The target is a thioredoxin-like fold domain-containing protein from a Chloroflexota bacterium.

Target sequence: MPLLRDADRQGLRQQLEKLTTPVKLVFFTQALDCEYCGLTKQVLEEITSLTDKVQLQEYNFQVDKQAVFDYKIARVPAIAVVRMESPKLLITGSEKPVERDYGIRYYGVPAGFEFAALISDIMDVSSGDSGLSAQTKSILKQLQEPLHLQVFSTPT

Starting nanobody, numbered sequentially along the chain: QVQLQESGGGLVQPGGSLRLSCAASGFTVDKTNMRWYRQAPGEEREFVAFIPGYFDAANYADSVKGRFTISRDNGKNTLYLQMNSLKPEDTAVYFCVADPGPGVESWGQGTQVTVSS

Predicted structure:
């Protein structure tokens, strides 16, 4: 049985139909000592089942050390939300998309408030800077440096 | 304004069953992380059960797994705790807890459950 009720799934599908640029959910997990890794994977798989514009890339936190360092992952379960852009000019067709990482990270299972935030972040990342909150955009402008946005979820 | 009202507590014999209810207003139970906690006299509050907002996937303390079931009725905006095979150690005040956003946690007044022969 899916995690979401039918009405919520239908609403989410309609929202995700509006995605333009593909988004990748980079999911970090481990087999041992991760109570919420399984539930988090189910949540992400349900999202990806509703659209072909959201992809899931899974890494093992204990094995895939290069990815852990590259995405700056501190603990599991973890989700990085990245935009999949195609290179501009001089590249046509089947070239590998370039990732753009705005620094969005989720730790723990994205449930309740954090689920709504994850969906909003997917939509914002797909559209580029136009979807970032006014508060976040104001902070970035003031700092004049890249920021990493982190969202933590602790269900217990 | 968030409000939580627990009910359904009482005196029950060991092995018996009770169903606790938590009527909620000011937010939607369906979309909110909801929990049950309990507190026995002289003890700290203890986690009992969790149901995430949006998802029908529950989590339980080891001490109640297989005996307790958390659920909700979105039409009535109400959270439930079905308690089966009750033991004297389950005696406590049970609290409904809502977590509607960052740094915001709302607790009900509690309902007493007493398991005694």
């Amino acid at each position: 049985m899916p995690l979401l009720r039918d009405a919520d799934r239908q609403g989410l599908r309609q929202q995700l139909e509006k995605l333009t640029t593909p988004v990748k959910l980079v999911f970090f997990t481990q087999a041992l000592d991760c109570e919420y890794c399984g539930l988090t994977k189910q949540v992400l798989e349900e999202i990806t089942s509703l659209t072909d514009k959201v992809q899931l890339q899974e890494y093992n936190f204990q094995v895939d050390k290069q990815a852990v360092f590259d995405y700056k992952i501190a603990r599991v379960p973890a989700i990085a939300v990245v935009r999949m852009e195609s290179p501009k000019l001089l590249i046509t067709g089947s070239e590998k998309p370039v990732e753009r990482d705005y620094g969005i990270r989720y730790y723990g299972v994205p449930a309740g408030f954090e689920f709504a935030a994850l969906i909003s972040d997917i939509m914002d990342v797909s559209s580029g800077d136009s979807g970032l909150s006014a508060q976040t955009k104001s902070i970035l402008k003031q700092l004049q440096e890249p920021l990493h946005l982190q969202v933590f979820s602790t269900p217990t | 304004q968030v409000q939580l009202q627990e009910s359904g507590g009482g005196l029950v014999q060991p092995g018996g069953s009770l169903r606790l209810s938590c009527a909620a207003s000011g937010f939607t139970v369906d979309k909110t992380n909801m929990r049950w906690y309990r507190q026995a006299p002289g003890e700290e509050r203890e986690f009992v059960a969790f149901i995430p907002g949006y998802f029908d996937a529950a989590n339980y303390a080891d001490s109640v797994k297989g005996r307790f079931t958390i659920s909700r009725d979105n039409g009535k905006n109400t959270l439930y705790l079905q308690m089966n095979s009750l033991k004297p150690e389950d005696t406590a005040v049970y609290f409904c807890v809502a977590d509607p956003g960052p740094g915001v946690e709302s607790w009900g007044q509690g309902t007493q459950v007493t398991v005694s022969s």

Every structure and every effect on binding described here was computed by a prediction model, so each is a reasonable guess rather than a measurement.

## Gly53Arg and Pro100Ile

This variant combined Gly53Arg in CDR2 with Pro100Ile in CDR3, and it ranked worse than the starting design, which stayed the running best. In the start, the backbone of Gly53 shared a hydrogen bond with the backbone of the target's Gly112, while Pro100 only grazed the target's Phe113. The model could not place the variant reliably, so its new contacts are unknown. One plausible reason is size: arginine is far bulkier than glycine and may crowd a spot where the two backbones run close. The isoleucine was not tested separately, so its share is open.

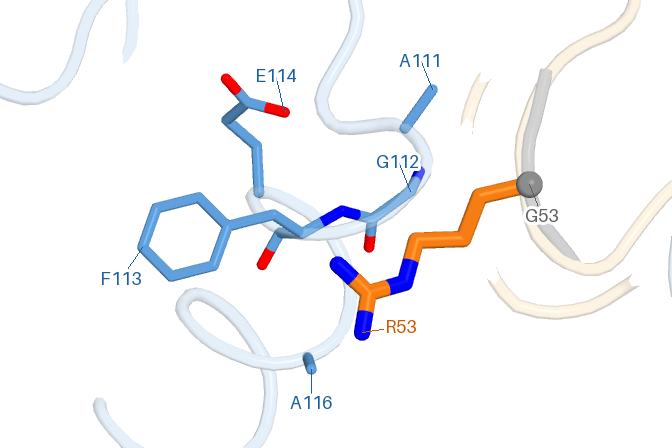
Close-up of Gly53Arg laid onto the starting design's pose, with the old residue in gray, the new one in orange and target residues including Ala111, Gly112 and Phe113 in blue. Dashes in these pictures mark polar contacts in a single prediction; the discussion ignores those that don't recur across predictions.

## Asp56Tyr and Pro102Lys

The next variant paired Asp56Tyr in CDR2 with Pro102Lys in CDR3. By the model, it was less likely to bind than the running best, and it was dropped. Asp56 had used its backbone to hydrogen-bond with the backbone of the target's Leu3, and Pro102 had rested against the target's Phe113. No trustworthy placement came back for the variant. Swapping a compact, nonpolar proline for a long, charged lysine probably suits an aromatic neighbor like Phe113 poorly, but the pair was tried together, and the blame can't be divided.

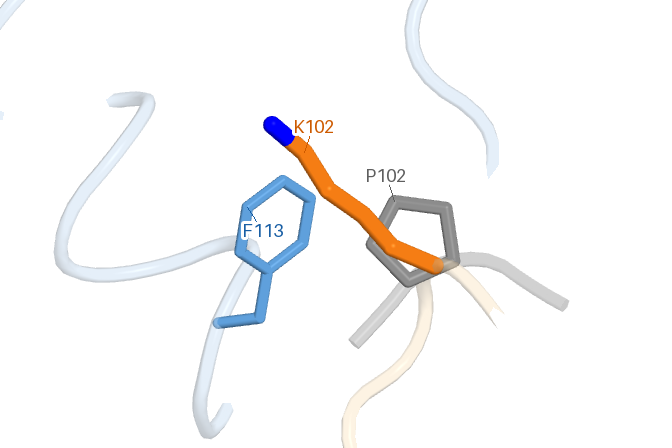
Close-up of Pro102Lys laid onto the earlier design's pose, with the target's Phe113.

## Phe50His

Phe50His, a single substitution in CDR2, was computed to be unfavorable, and the running best was unchanged. Phe50 had sat against the target's Pro155, near the end of the target chain, in a purely nonpolar contact. Histidine keeps a ring, but a smaller and more polar one, which may be a weaker partner for proline. That is as far as the reasoning can go, because the model gave no dependable pose in which to see where His50 went.

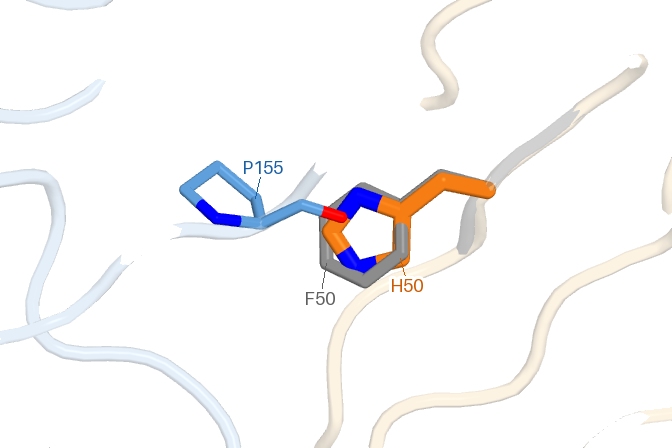
Close-up of Phe50His laid onto the earlier design's pose, with the target's Pro155.

## Gly103Met

Gly103Met changed a CDR3 glycine that had no steady contact with the target. It was predicted to be harmless, ranking about level with the running best, and it was not carried forward. The contacts did change: Met103 lay against the target's Leu3, Leu39, Val109 and Ala111, a nonpolar group that suits a greasy, flexible side chain. The nanobody also settled into a different pose, however, so these new contacts may have come at the cost of old ones.

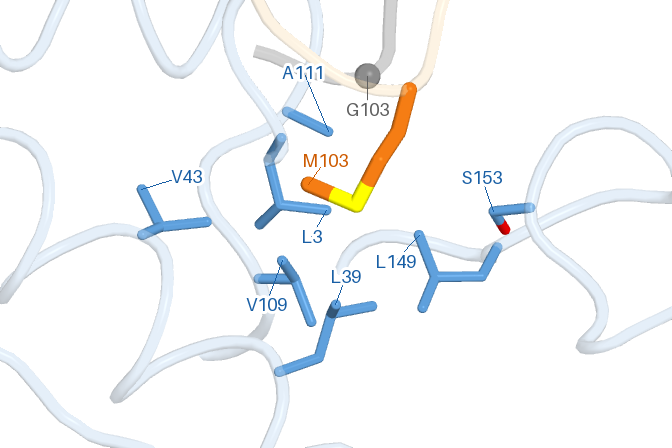
Close-up of Gly103Met with the old binder laid onto the new pose, showing target residues including Leu3, Leu39, Val109 and Ala111.

## Phe50Leu and Tyr54His

Here two CDR2 substitutions were made at once, Phe50Leu and Tyr54His. The variant ranked worse, and the starting design remained the running best. Phe50 had touched the target's Pro155, and Tyr54 had covered the target's Gly112 and Phe115. Both replacements are smaller than the rings they replaced, so a loss of nonpolar coverage is a fair guess. The model's placement of the variant was too uncertain to confirm it, or to say which substitution mattered more.

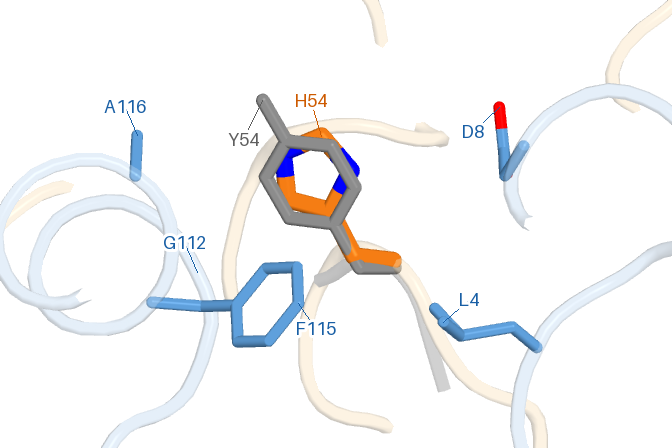
Close-up of Tyr54His laid onto the earlier design's pose, with target residues including Leu4, Asp8, Gly112 and Phe115.

## Lys31Phe

Lys31Phe, in CDR1, was predicted to be harmful, and it was not kept. The contacts offer little explanation. Lys31 had only brushed the target's Gly112 and Phe113, so no strong interaction was visibly given up, and the model reached no reliable pose for Phe31. The substitution did trade a positive charge for a nonpolar ring, but whether that caused the drop can't be read from the structure.

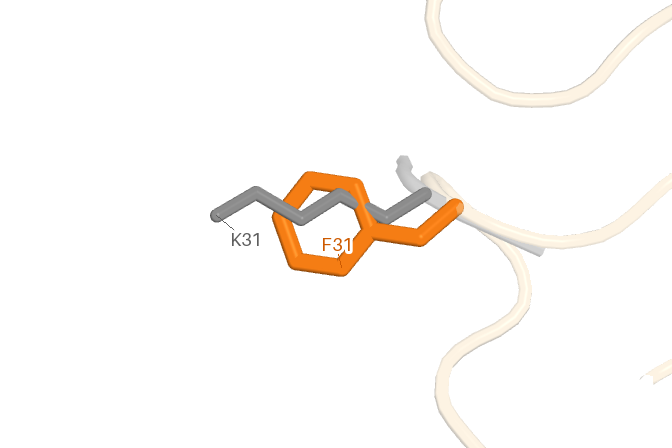
Close-up of Lys31Phe, where no target residue is close enough to be drawn.

## Tyr54Trp and Gly101Ala

This variant joined Tyr54Trp in CDR2 to Gly101Ala in CDR3. It ranked far better than the starting design and became the new running best. Tyr54 had covered the target's Gly112 and Phe115; Trp54 kept both, added Leu4 and Asp8, and hydrogen-bonded to the backbone of Gly112. Residue 101 grazed Phe113 before and after. Elsewhere, Lys31 formed a salt bridge with the target's Asp8, though it also came near the like-charged Arg5, Phe50 moved onto Tyr36, and Asn33 lost one of its two hydrogen bonds, the one to the backbone of Ala111. Tryptophan's larger aromatic surface likely helped, but the pair was not separated.

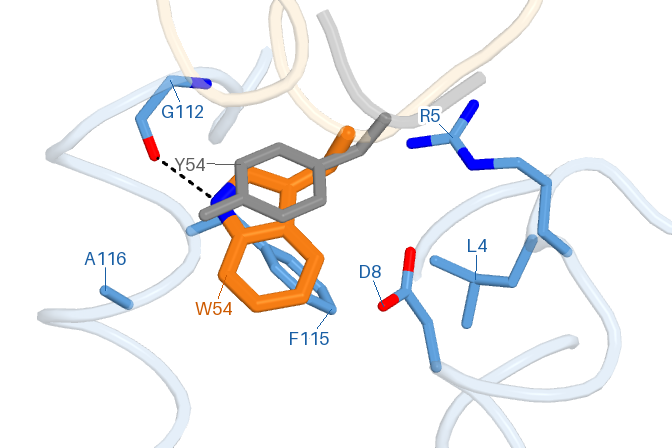
Close-up of Tyr54Trp, with target residues including Leu4, Asp8, Gly112 and Phe115.

## Pro52Met

Pro52Met, also in CDR2, was computed to be favorable against the running best, and it was carried forward. Pro52 had only skimmed the target's Leu39 and Ala111. Met52 lay firmly against both and reached Val109 as well. A longer, nonpolar side chain plausibly fills this greasy area better than proline did. The pose shifted along the way: Asn33 regained its hydrogen bond to the backbone of Ala111, while Trp54 let go of Leu4.

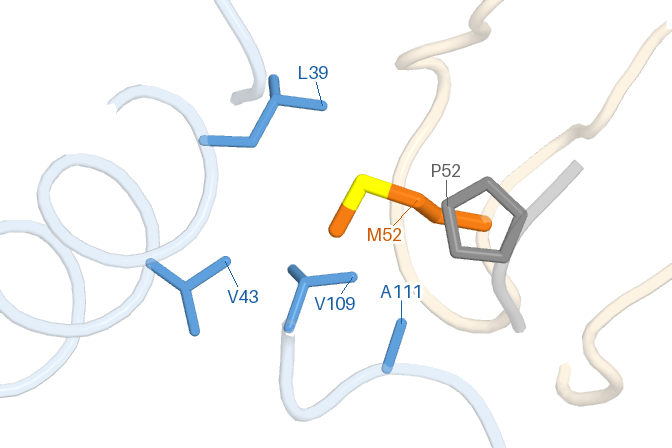
Close-up of Pro52Met, with the target's Leu39, Val43, Val109 and Ala111.

## Trp54Ala

Trp54Ala cut the CDR2 tryptophan back to a single methyl group. By the model, the variant was much less likely to bind, and the running best stood. Trp54 had been in contact with the target's Asp8, Leu12, Gly112 and Phe115, a stretch spanning two helices and the loop beside one of them. Alanine is too small to cover that much surface, which probably accounts for the large drop. No dependable pose was found for the variant, and because this was a lone substitution, the result can be laid to position 54.

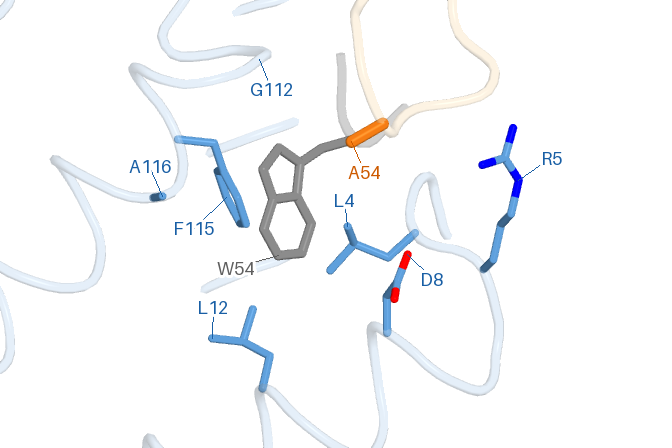
Close-up of Trp54Ala, with target residues including Asp8, Leu12, Gly112 and Phe115.

## Asn33Ile and Pro100Leu

Asn33Ile in CDR1 was tried together with Pro100Leu in CDR3, and the variant ranked far worse than the running best. The side chain of Asn33 had made hydrogen bonds to the backbone of the target's Ala111 and Gly112 while also resting on Ala111. Isoleucine's side chain can't form hydrogen bonds, so losing that polar grip is a likely cause. Pro100 had merely grazed Phe113, but since the variant's placement was unreliable and the substitutions came together, leucine's part remains unsettled.

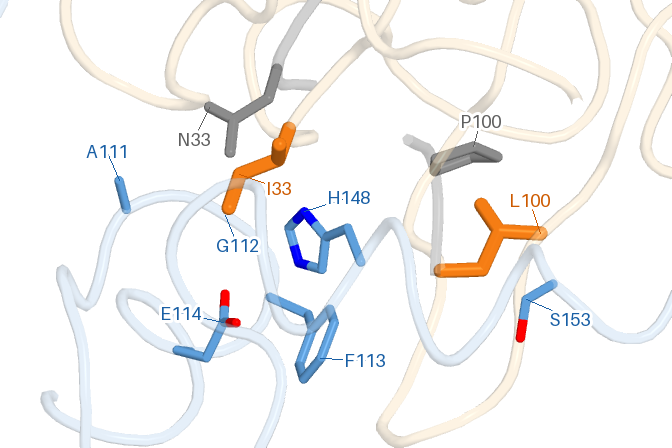
Close-up of Asn33Ile and Pro100Leu, with target residues including Ala111, Gly112 and Phe113.

## Pro102Tyr

Pro102Tyr, a single CDR3 substitution, was predicted to be harmful and was left out. Pro102 had rested on the target's Phe113, whereas Tyr102 held no steady contact with the target at all. The backbone of Asp56 did pick up a hydrogen bond with the backbone of Leu3, but this evidently did not make up the difference. Tyrosine is much larger than proline, and it may simply not fit in the space proline had used.

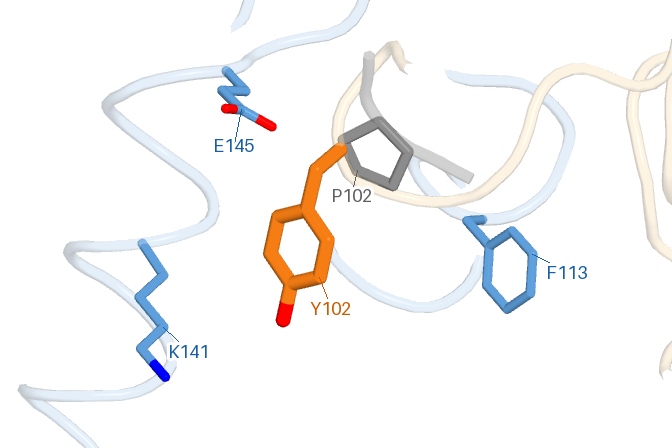
Close-up of Pro102Tyr, with the target's Phe113, Lys141 and Glu145.

## Phe50Gly and Asn59Asp

This variant altered CDR2 twice, with Phe50Gly and Asn59Asp. It came out about even with the running best and was not adopted. Much was given up: Phe50's contact with the target's Tyr36, Asn59's hydrogen bonds to Glu35 and Tyr36, and Asn33's bond to the backbone of Ala111. Asp59 also placed a negative charge close to Glu35. In exchange, Asp59, Met52 and the nanobody's Phe47 all settled on the target's Phe152, and Met52 reached Tyr36 too. The new nonpolar contacts may have offset the lost polar ones.

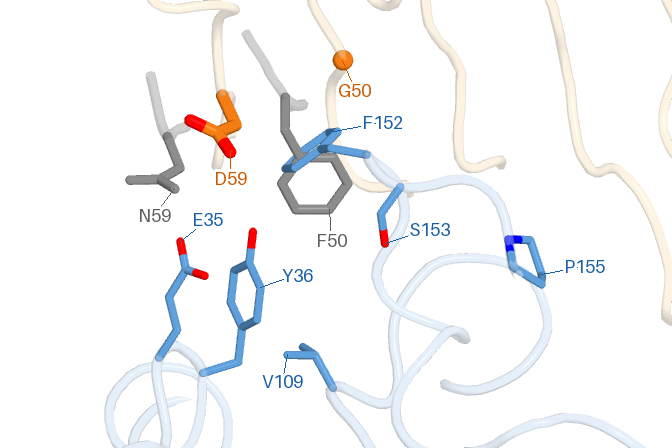
Close-up of Phe50Gly and Asn59Asp, with target residues including Glu35, Tyr36 and Phe152.

## Asp30Trp and Lys31Tyr

Two neighbors in CDR1 were replaced together, Asp30Trp and Lys31Tyr. The variant ranked far better and became the running best. Asp30 had formed a salt bridge with the target's Arg5 but sat near the like-charged Asp8; Lys31 had the mirror-image problem, bridging to Asp8 while close to Arg5. Afterward, Trp30 lay against Arg5, and Tyr31 hydrogen-bonded to both Arg5 and Asp8 while resting on Asp8. Uncharged aromatic residues probably suit this mixed-charge patch because they engage both charges without repelling either. How much each one contributed is not known.

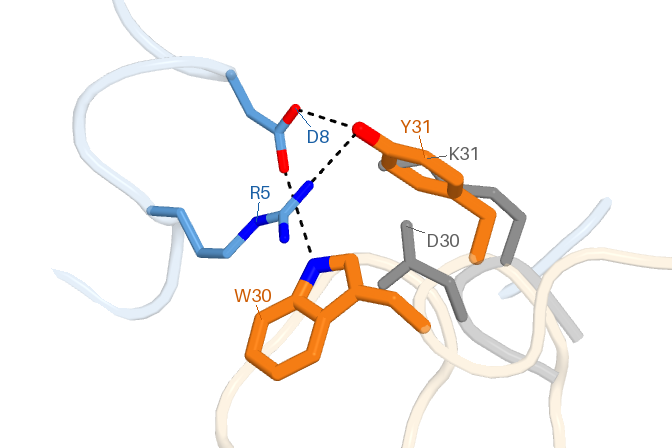
Close-up of Asp30Trp and Lys31Tyr, with the target's Arg5 and Asp8.

## Asn33Met and Trp54Tyr

Asn33Met and Trp54Tyr were then made together, and the result was computed to be strongly unfavorable. Met33 stayed against the target's Ala111 but lost the hydrogen bonds to the backbone of Ala111 and Gly112. Tyr54 kept Gly112 and Phe115 while giving up Leu4, Asp8 and Leu12. Gly53's backbone hydrogen bond slipped from Gly112 to Ala111, and Asn59 lost its bond to Tyr36. A missing polar group at 33 and a smaller ring at 54 could each have hurt, and the pair doesn't show which did more.

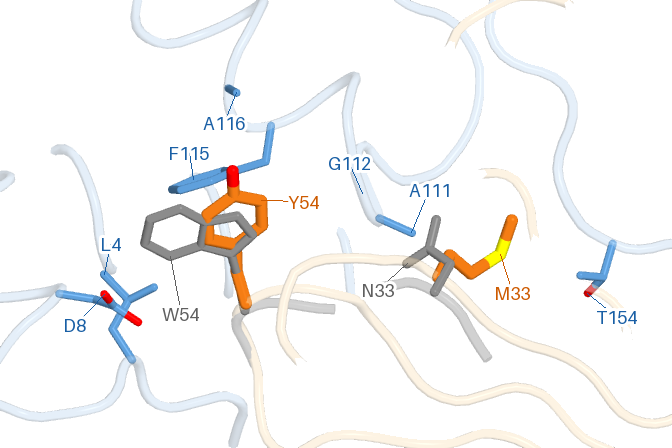
Close-up of Asn33Met and Trp54Tyr, with target residues including Leu4, Asp8, Ala111, Gly112 and Phe115.

## Ala58Val

Ala58Val, in CDR2, ranked worse than the running best and was set aside. Neither alanine nor valine made steady contact with the target, so any effect had to be indirect. Asn33 lost its hydrogen bond to the backbone of Ala111, and both Phe50 and Asn59 moved off Tyr36. Against that, Met52 reached Tyr36 and Trp54 gained a hydrogen bond to the backbone of Gly112. With losses and gains this mixed, the contacts don't clearly explain the outcome.

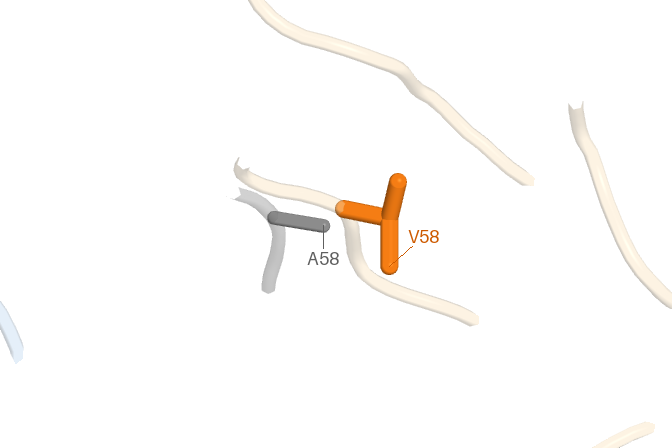
Close-up of Ala58Val, where no target residue is close enough to be drawn.

## Tyr31Gln and Pro100Met

The variant with Tyr31Gln in CDR1 and Pro100Met in CDR3 was much less likely to bind, by the model, than the running best. Tyr31 had hydrogen-bonded to the target's Arg5 and Asp8 and rested on Asp8. Gln31 lost all of this and only skimmed Gly112 and Phe113. Residue 100 grazed Phe113 either way, and Trp54 gained a hydrogen bond to the backbone of Gly112. Glutamine is polar but lacks an aromatic ring, which may be why it was a poor stand-in, though methionine's effect was not isolated.

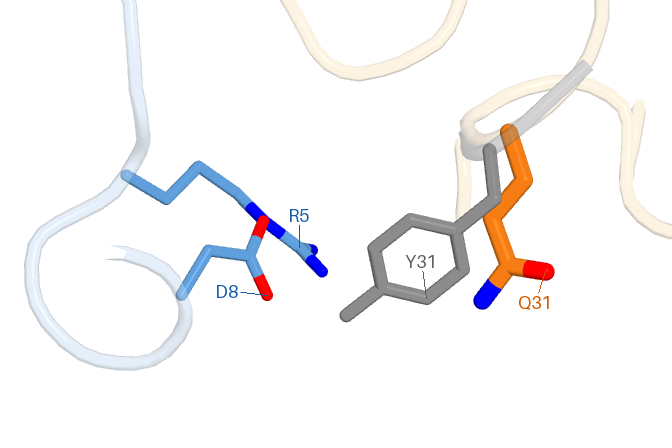
Close-up of Tyr31Gln, with the target's Arg5 and Asp8.

## The best design

The overall best was the variant that introduced Asp30Trp and Lys31Tyr on top of Tyr54Trp, Gly101Ala and Pro52Met. It ranked far better than the starting design, and the model was confident in its predicted interface.

Final sequence: QVQLQESGGGLVQPGGSLRLSCAASGFTVWYTNMRWYRQAPGEEREFVAFIMGWFDAANYADSVKGRFTISRDNGKNTLYLQMNSLKPEDTAVYFCVADPAPGVESWGQGTQVTVSS

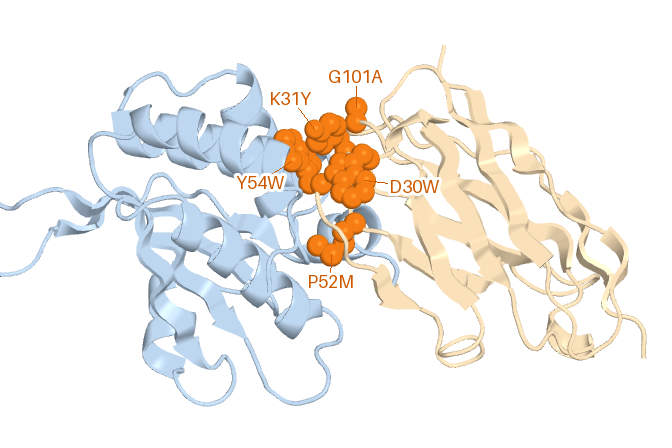
The whole final complex, with the target in pale blue, the nanobody in pale orange and the side chains that differ from the start as orange spheres.

## What this target wants from a binder

The predictions favor a large aromatic residue at position 54, above all tryptophan, to cover Leu4, Asp8, Leu12, Gly112 and Phe115. Alanine there was strongly unfavorable by itself, and variants with histidine or a return to tyrosine also fell, though each carried a second substitution.

Position 33 appears to need a side chain that can hydrogen-bond to the backbone of Ala111 and Gly112. Asparagine does this; isoleucine and methionine ranked far worse, again in pairs. At position 52, a long nonpolar side chain such as methionine suits Leu39, Val109 and Ala111.

Beside Arg5 and Asp8, the favored pair is tryptophan at 30 and tyrosine at 31. Phenylalanine at 31 did poorly in the starting design, and glutamine did poorly in a pair, so a ring that also carries a polar group looks like the safest choice.

Proline at 102 is best kept against Phe113, and glycine at 53 is probably best left small. Position 50 is less clear: histidine hurt in the starting design, yet glycine, paired with a change at 59, was tolerated later. Replacing Pro100 never accompanied an improvement, but it was never tested alone. Finally, Ala58Val is a reminder that a residue without target contacts can still matter, so such positions deserve caution too.